Reading a nanobody interface on a DNA polymerase III gamma subunit domain

The starting design was a 114-residue nanobody that sat with all three CDR loops against a largely helical target, a DNA polymerase III gamma subunit domain-containing protein from a Candidatus Nealsonbacteria bacterium. All structures here were computed, so every effect on binding is a prediction and none was measured.

Target sequence: MELVSKFCDFLCQKKASEAINFLNEITEKGSDLQEFAKILINYLRQALILRLSGLSAKEAENPLITGLTKEEFQKLEKQAFAFTEGELRNILNLFLEAENKMKYSPIPQLPLELAIIESCGIT

Starting nanobody: QVQLVESGGGLVQVGGSLRLSCVVSGSDFSLSNVGWYRQAPGKRREMVADIRPYDVTFYAGSVKGRFTISRDNAKKTSYLQMNNVKPEDTGVYYCRLEKYGDYWGQGTQVTVSS

Backbone model:
Amino acid sequence: MELVSKFCDFLCQKKASEAINFLNEITEKGSDLQEFAKILINYLRQALILRLSGLSAKEAENPLITGLTKEEFQKLEKQAFAFTEGELRNILNLFLEAENKMKYSPIPQLPLELAIIESCGIT
Amino acid sequence: QVQLVESGGGLVQVGGSLRLSCVVSGSDFSLSNVGWYRQAPGKRREMVADIRPYDVTFYAGSVKGRFTISRDNAKKTSYLQMNNVKPEDTGVYYCRLEKYGDYWGQGTQVTVSS
Repeated sequence: MELVSKFCDFLCQKKASEAINFLNEITEKGSDLQEFAKILINYLRQALILRLSGLSAKEAENPLITGLTKEEFQKLEKQAFAFTEGELRNILNLFLEAENKMKYSPIPQLPLELAIIESCGIT
Repeated sequence: QVQLVESGGGLVQVGGSLRLSCVVSGSDFSLSNVGWYRQAPGKRREMVADIRPYDVTFYAGSVKGRFTISRDNAKKTSYLQMNNVKPEDTGVYYCRLEKYGDYWGQGTQVTVSS
């Protein structure tokens, strides 16, 4: 959760190079990129749900957004509103495709790197 | 509830500058999208500039390089600096705040005279 939240800060700020470097750092520290991608996809899904629902701080009770502390929810909220609904939908689709391609990539991080570049190019 | 008050509109000469302000109350300003829109007579309201959390900004092509949007989270205020104004910039300028809904100010008139 904390790694995925920090990664999303780079996406919100359109800092593609920093996001790619972050993937390299977590890989060098032994993190599982496949698991990271799955957690990221769920995080982006929660951001999209938050954006669609239009709900406020009461959303700690939302059954589709669970397991977050108050601080984690506030961070997710800030990140979700850094994008439009349409941008979030596009970004989520990019990372879904990337996660699926990682299974067959000779360079495991490459599908994620391409998704980062495209996500940061969306305006 | 949420209130937006625009100010700074008025008469400005072609090529001149004007700074619009939008003071927001009743909302968590720092986590909101704040935008400036304008409407000329007989036209639809159009986006001029937008500033989002993380201070990422967007501009309409017609104002890019001439207008600058900013905000001061401590004052809960958004600014639109309008430089090198043109006759086509004439219209009513509206502040928009978006977070769990759309909120609009009453607008401020900008008139560019030759």

Numbering runs sequentially along each chain, with no antibody scheme applied. In CDR1, the binder's Leu31 lay against target Lys78. In CDR2, Arg52 reached target Ala82 and Glu87, Pro53 rested on Phe81, and Tyr54 lay between the target helices carrying Asp9 and Lys78. In CDR3, Glu98 paired with target Arg51, while Lys99 and Tyr100 both met Glu77 and Phe81. Each variant was made from the best design so far and compared with it.

The R52F form of the binder was predicted to grip the target far less tightly. Arg52 had formed a salt bridge with target Glu87 and a hydrogen bond to the backbone of Ala82. Phenylalanine can make neither, which probably explains the drop, although the variant gave no reliable pose to inspect.

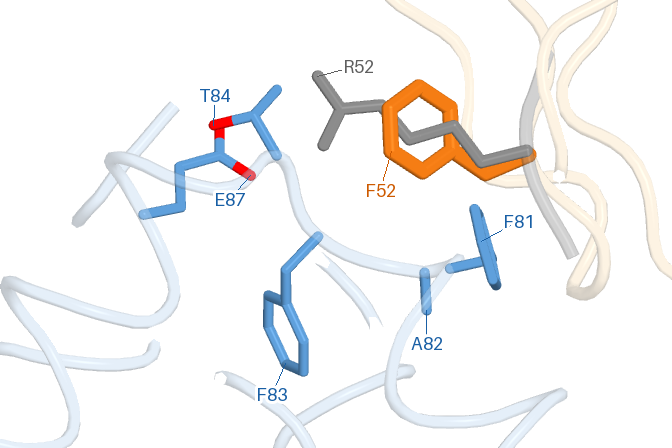
R52F laid onto the earlier design's pose near target Ala82 and Glu87, with the old side chain gray, the new one orange and target residues blue. In every panel, a dashed line is a polar contact in that particular model; the text counts only contacts that most of the models share.

With N33D, the model had the target held more weakly. Asn33 in CDR1 had only grazed target Arg51 and Phe81. An acid near an arginine sounds attractive, but the complex could not be placed with confidence. Possibly a charge was costly to bury beside the Phe81 ring.

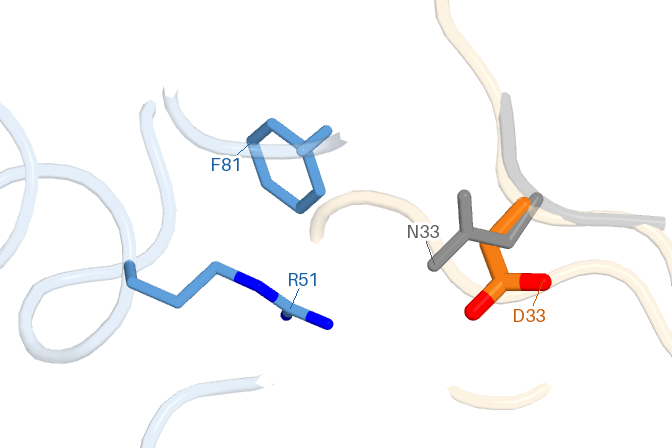
N33D beside target Arg51 and Phe81.

The double mutant P53R+Y54R showed greatly diminished predicted binding. It removed the proline resting on target Phe81 and the tyrosine that hydrogen bonded to Asp9 and packed against Cys12, Gln13, Lys78, Gln79 and Ala82. No dependable pose emerged. Two flexible cations were presumably poor substitutes for two rings, but their effects could not be separated.

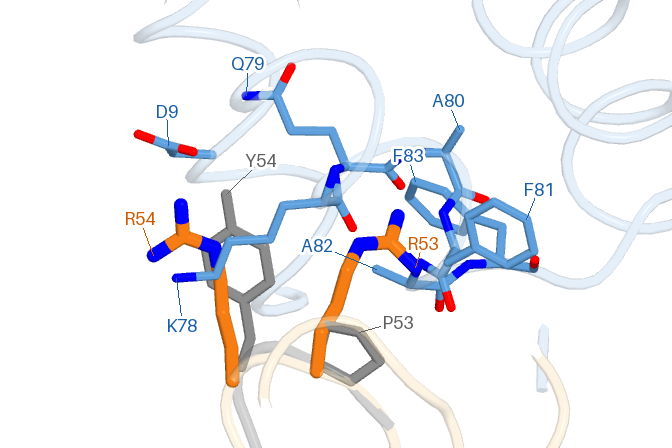
P53R+Y54R laid onto the earlier design's pose, near target Asp9, Lys78, Phe81 and Ala82.

Under L31F+Y100L, computed affinity went down. Leu31 had touched target Lys78, while Tyr100 had covered Leu50, Gly54, Ser56 and Phe81 and hydrogen bonded to Glu77. Leucine cannot supply that bond, but with an uncertain pose and two mutations, the larger residue at 31 may also have contributed.

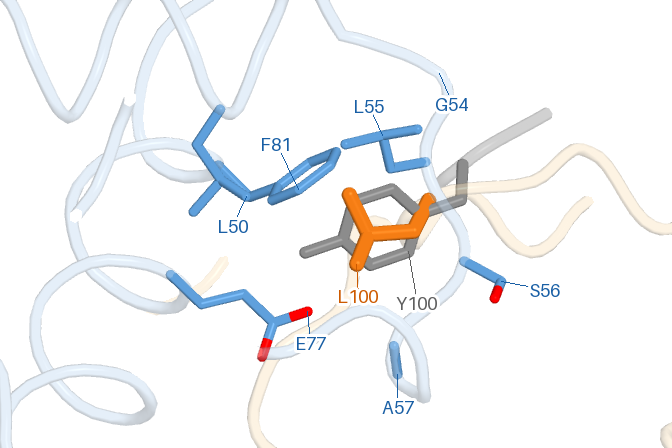
Y100L among target Leu50, Gly54, Glu77 and Phe81.

N33I+F58H improved the predicted affinity and became the best design so far. Ile33 still touched the target only lightly, though it now reached Phe83 and Thr84 as well as Arg51 and Phe81. In CDR2, Phe58 had hardly met the target's terminal Thr123, whereas His58 packed against it and hydrogen bonded to its backbone. A nonpolar side chain beside Phe81 and a polar ring beside exposed backbone both make chemical sense, and either could have produced the gain.

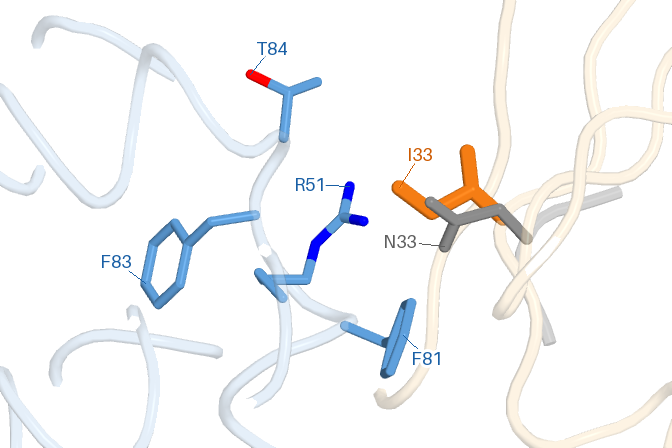
N33I near target Arg51, Phe81, Phe83 and Thr84.

With V56H+Y100R in place, the binder was expected to bind worse. Val56 in CDR2 had skimmed target Cys12, Gln13 and Lys14, and His56 added a hydrogen bond to the Cys12 backbone and packing on Lys14 and Ala82. Arg100, however, exchanged the tyrosine's broad packing for just a salt bridge to Glu77. The binder's Ile33 settled onto Phe81, but Arg52 lost its bond to Ala82. The new contacts apparently did not repay the losses.

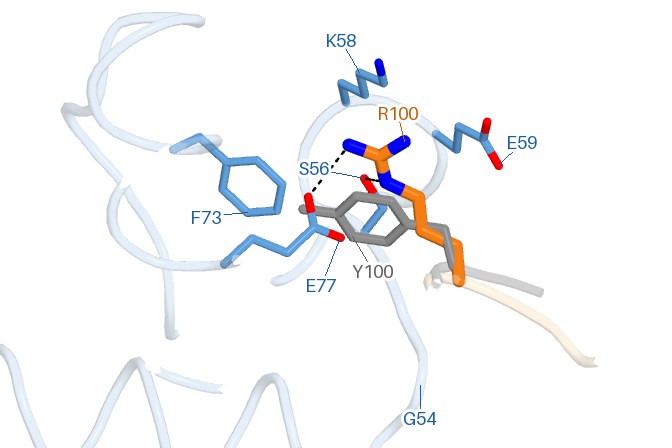
Y100R with the old binder laid onto the new pose, near target Gly54, Lys58 and Glu77.

The R52K+Y100T variant had a much looser predicted grip. Lysine kept the charge at 52, but it is shorter than arginine and may not bridge target Ala82 and Glu87 at once. Threonine also removed the ring that lay over target Leu50 and Phe81. The pose was too uncertain to show which mattered more.

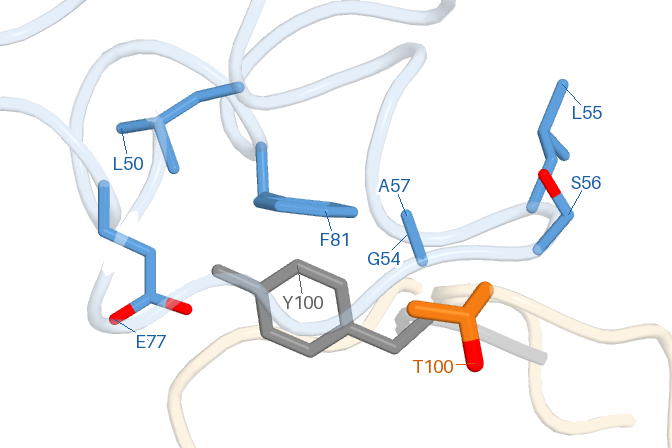
Y100T near target Leu50, Leu55, Glu77 and Phe81.

Adopting V56I would, by the model, leave the target held more weakly. Ile56 packed against target Gln13, where valine had only brushed Cys12, Gln13 and Lys14. The contacts do not explain the decline, and Val56 stayed.

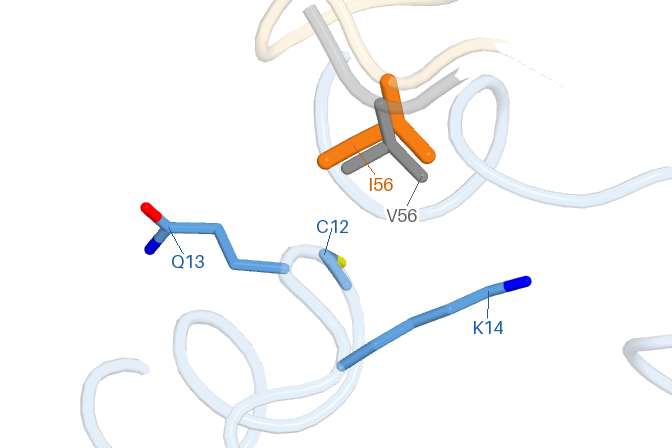
V56I beside target Cys12, Gln13 and Lys14.

For the mutant E98D, predicted binding was enhanced, and it became the best design so far. Asp98 kept the salt bridge to target Arg51, while the binder's Tyr54 lost its packing on Gln79 and Lys99 its packing on Glu77. Nothing there accounts for the gain, though a shorter acid might give up less flexibility in making the same ion pair.

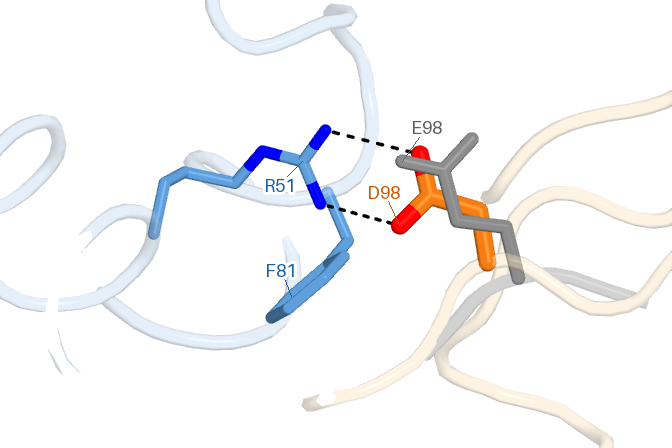
E98D with target Arg51 and Phe81.

Under R52N+Y54F, modelled affinity fell sharply. Asn52 kept the backbone bond to target Ala82 but lost the salt bridge to Glu87. Phe54 still packed between the helices but had no hydroxyl for Asp9. The binder's His58 also lost hydrogen bonds to target Lys14 and Thr123, and Pro53 came off Ala82. With much of the packing at 52 and 54 intact, the missing polar contacts were the likelier cause.

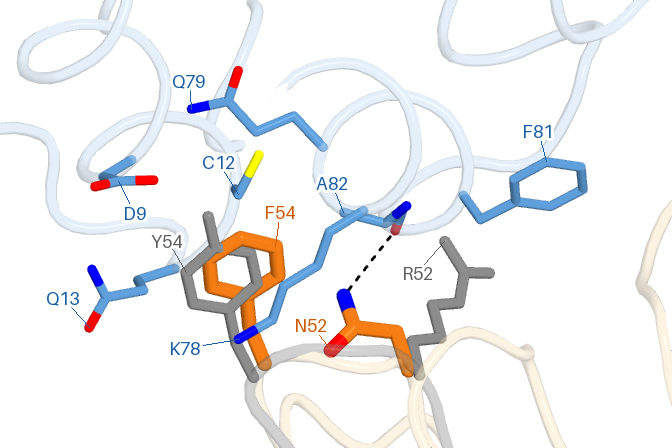
R52N+Y54F near target Asp9, Cys12, Lys78 and Ala82.

L31I+K99Y raised the predicted affinity, and both mutations were carried forward. Ile31 packed on target Glu77 as well as Lys78. Tyr99 gave up the lysine's salt bridge to Glu77 and its contact with Phe81, instead packing on Leu55 and hydrogen bonding to Lys58. The binder's Arg52 lost its packing on Ala82. That salt bridge was evidently dispensable in this combination, though neither mutation was tested alone.

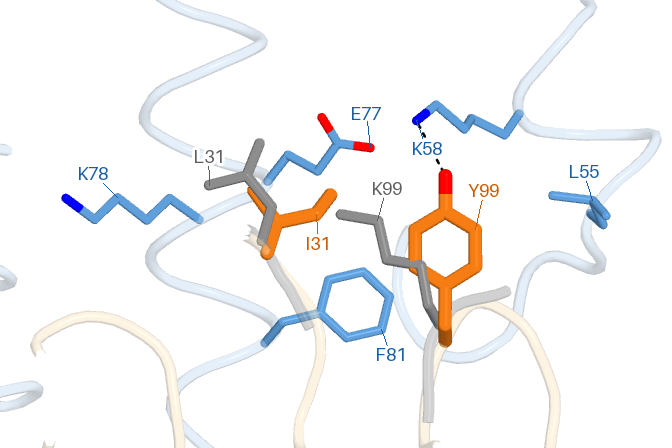
L31I+K99Y near target Leu55, Lys58, Glu77 and Lys78.

With Y54A, the binder was expected to bind far worse. Tyr54 had bonded to target Asp9 and packed on Cys12, Gln13 and Lys78, and alanine made no lasting contact at all. The binder's Pro53, His58 and Tyr99 each lost a contact too, although Tyr100 gained some around target Leu55 and Ser56. This single mutation suggested that Tyr54 helped seat the whole interface.

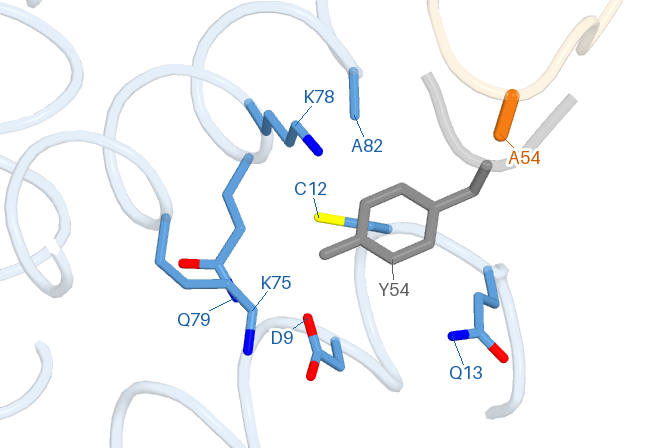
Y54A among target Asp9, Cys12, Gln13 and Lys78.

The D98Y+Y100K form was computed to grip much less tightly. Tyr98 hydrogen bonded to and packed on target Arg51, but the charge pairing was gone. Lys100 formed a salt bridge with Glu77 yet packed only on Gly54, abandoning Leu50, Leu55, Lys58 and Phe81. The binder's Ile33 and His58 also lost contact with target Thr84 and Lys14, respectively. As with arginine earlier, a cation at 100 seemed a poor trade for the ring.

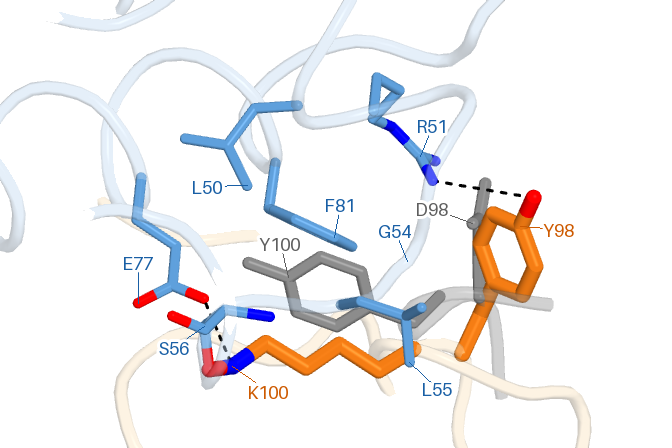
D98Y+Y100K near target Leu50, Arg51, Glu77 and Phe81.

With Y54R+Y100E, the predicted hold on the target was far weaker. Both tyrosines lost their packing rings, and a glutamate at 100 would be expected to repel target Glu77, the tyrosine's hydrogen bond partner. This remained an inference, since no trustworthy pose was found.

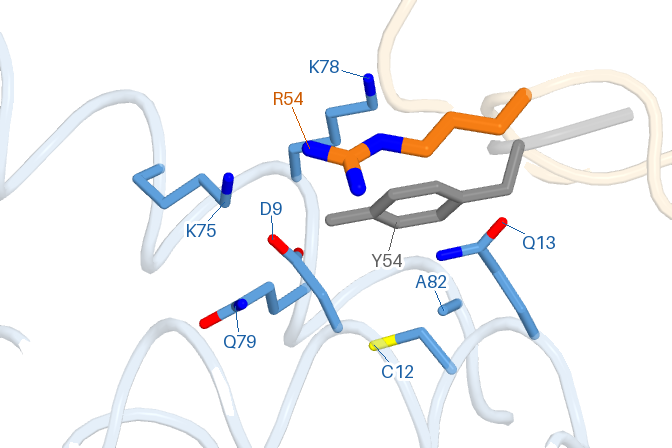
Y54R laid onto the earlier design's pose, near target Asp9, Gln13 and Lys78.

The mutant Y54D+H58Y had diminished predicted binding. Asp54 found a salt bridge with target Lys78 in place of the tyrosine's packing and bond to Asp9. Tyr58 merely grazed Lys14, whereas histidine had hydrogen bonded to it and packed on it and Thr123. The decline was milder than with Y54A, perhaps because the new ion pair partly compensated.

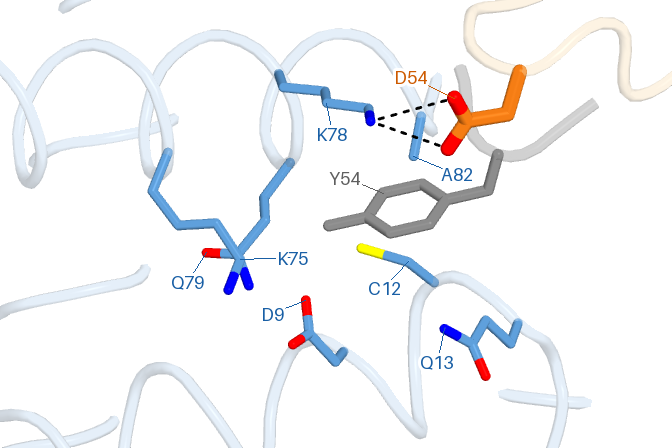
Y54D near target Asp9, Lys75 and Lys78.

Under Y54S, computed affinity dropped steeply. Serine retained a hydroxyl but made only slight contact with target Cys12, and the binder's Pro53 and Tyr99 slipped off Lys78 and Leu55, respectively. A hydroxyl apparently needed the ring to carry it to Asp9 and fill the space on the way.

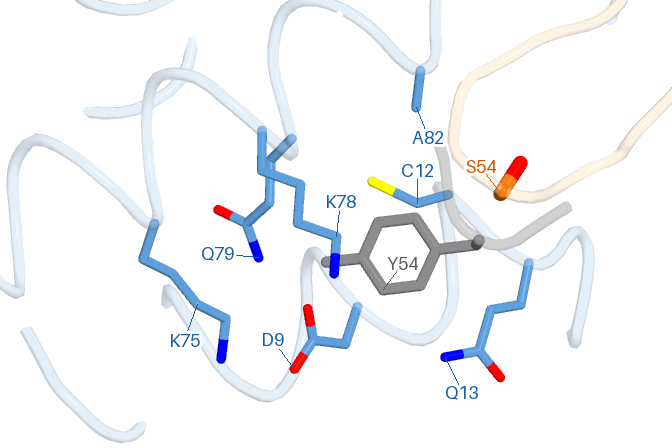
Y54S near target Asp9, Cys12 and Gln13.

Y100T on its own weakened the predicted affinity. Thr100 packed on the target's Gly54, Leu55 and Ser56 but no longer reached Leu50, Lys58, Glu77 or Phe81. The neighboring Tyr99 left Leu55 and took over contacts with Glu77 and Phe81, which may have softened the loss. The earlier R52K+Y100T had fallen further, hinting that Lys52 carried its own cost, although the backgrounds differed.

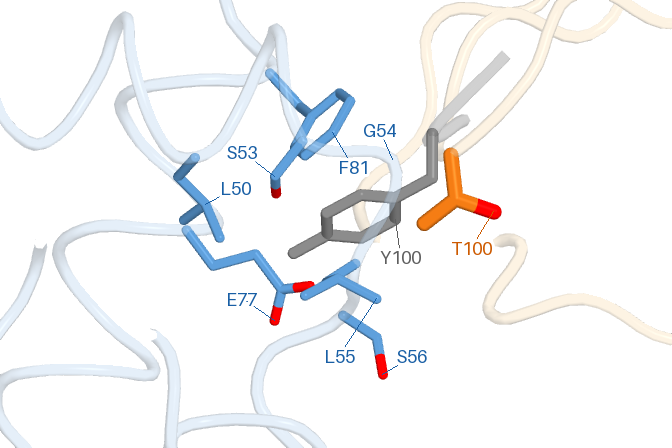
Y100T beside target Gly54, Leu55, Ser56 and Glu77.

With I31P in place, the binder was expected to bind better, and the mutation was kept. Pro31 stayed on target Glu77 but let go of Lys78. The new contacts appeared elsewhere: the binder's Asp28 formed a salt bridge with target Lys58, and Tyr99 packed on and hydrogen bonded to Glu77. Proline restricts the backbone, so it may have held CDR1 in a shape that suited those contacts.

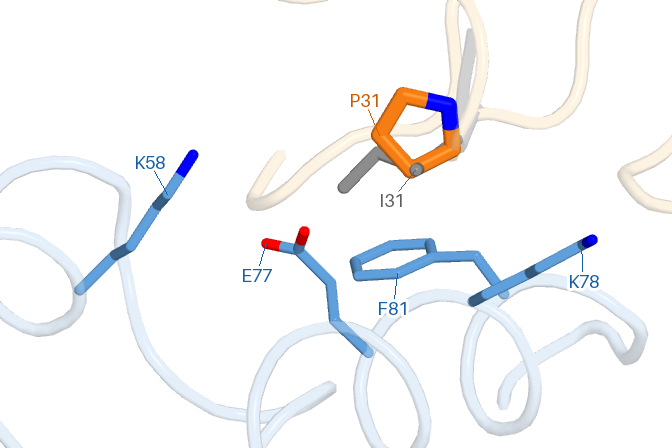
I31P near target Lys58, Glu77, Lys78 and Phe81.

That variant was the best overall. It carried L31P+N33I+F58H+E98D+K99Y relative to the start, had a confidently modelled interface, and was predicted to bind far better than the starting design.

Final nanobody: QVQLVESGGGLVQVGGSLRLSCVVSGSDFSPSIVGWYRQAPGKRREMVADIRPYDVTHYAGSVKGRFTISRDNAKKTSYLQMNNVKPEDTGVYYCRLDYYGDYWGQGTQVTVSS

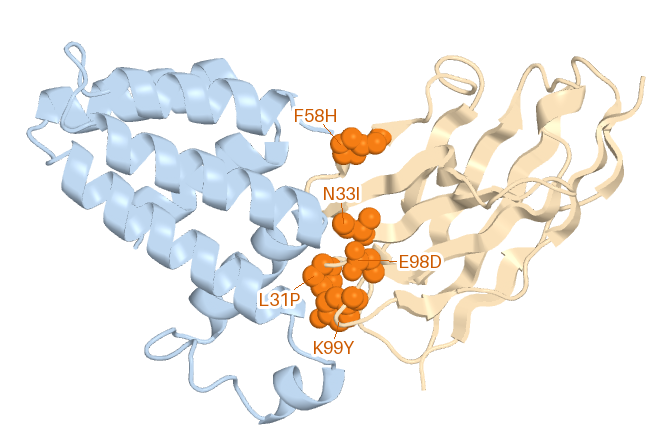
The whole final complex, with the target pale blue, the binder pale orange and side chains that differ from the start as orange spheres.

For this target, the predictions favor an interface carried by the binder's Arg52, Tyr54 and Tyr100. Position 52 wants a long cation that reaches both target Glu87 and the Ala82 backbone. Position 54 wants a ring that packs between the helices, with a hydroxyl for target Asp9. Position 100 wants a ring that covers target Leu50, Leu55 and Phe81 while bonding to Glu77.

Around these, the predictions favor a short acid at 98 for target Arg51 and a proline at 31, with which the binder's Asp28 paired with target Lys58. Nonpolar Ile33 beside target Phe81, His58 beside Thr123 and Tyr99 between Lys58 and Glu77 also fit, though each arrived with a second mutation. They argue against an acid at 33, enlarging Val56, replacing Arg52, and exchanging Tyr54 or Tyr100 for a small or charged residue, even when that creates a new salt bridge.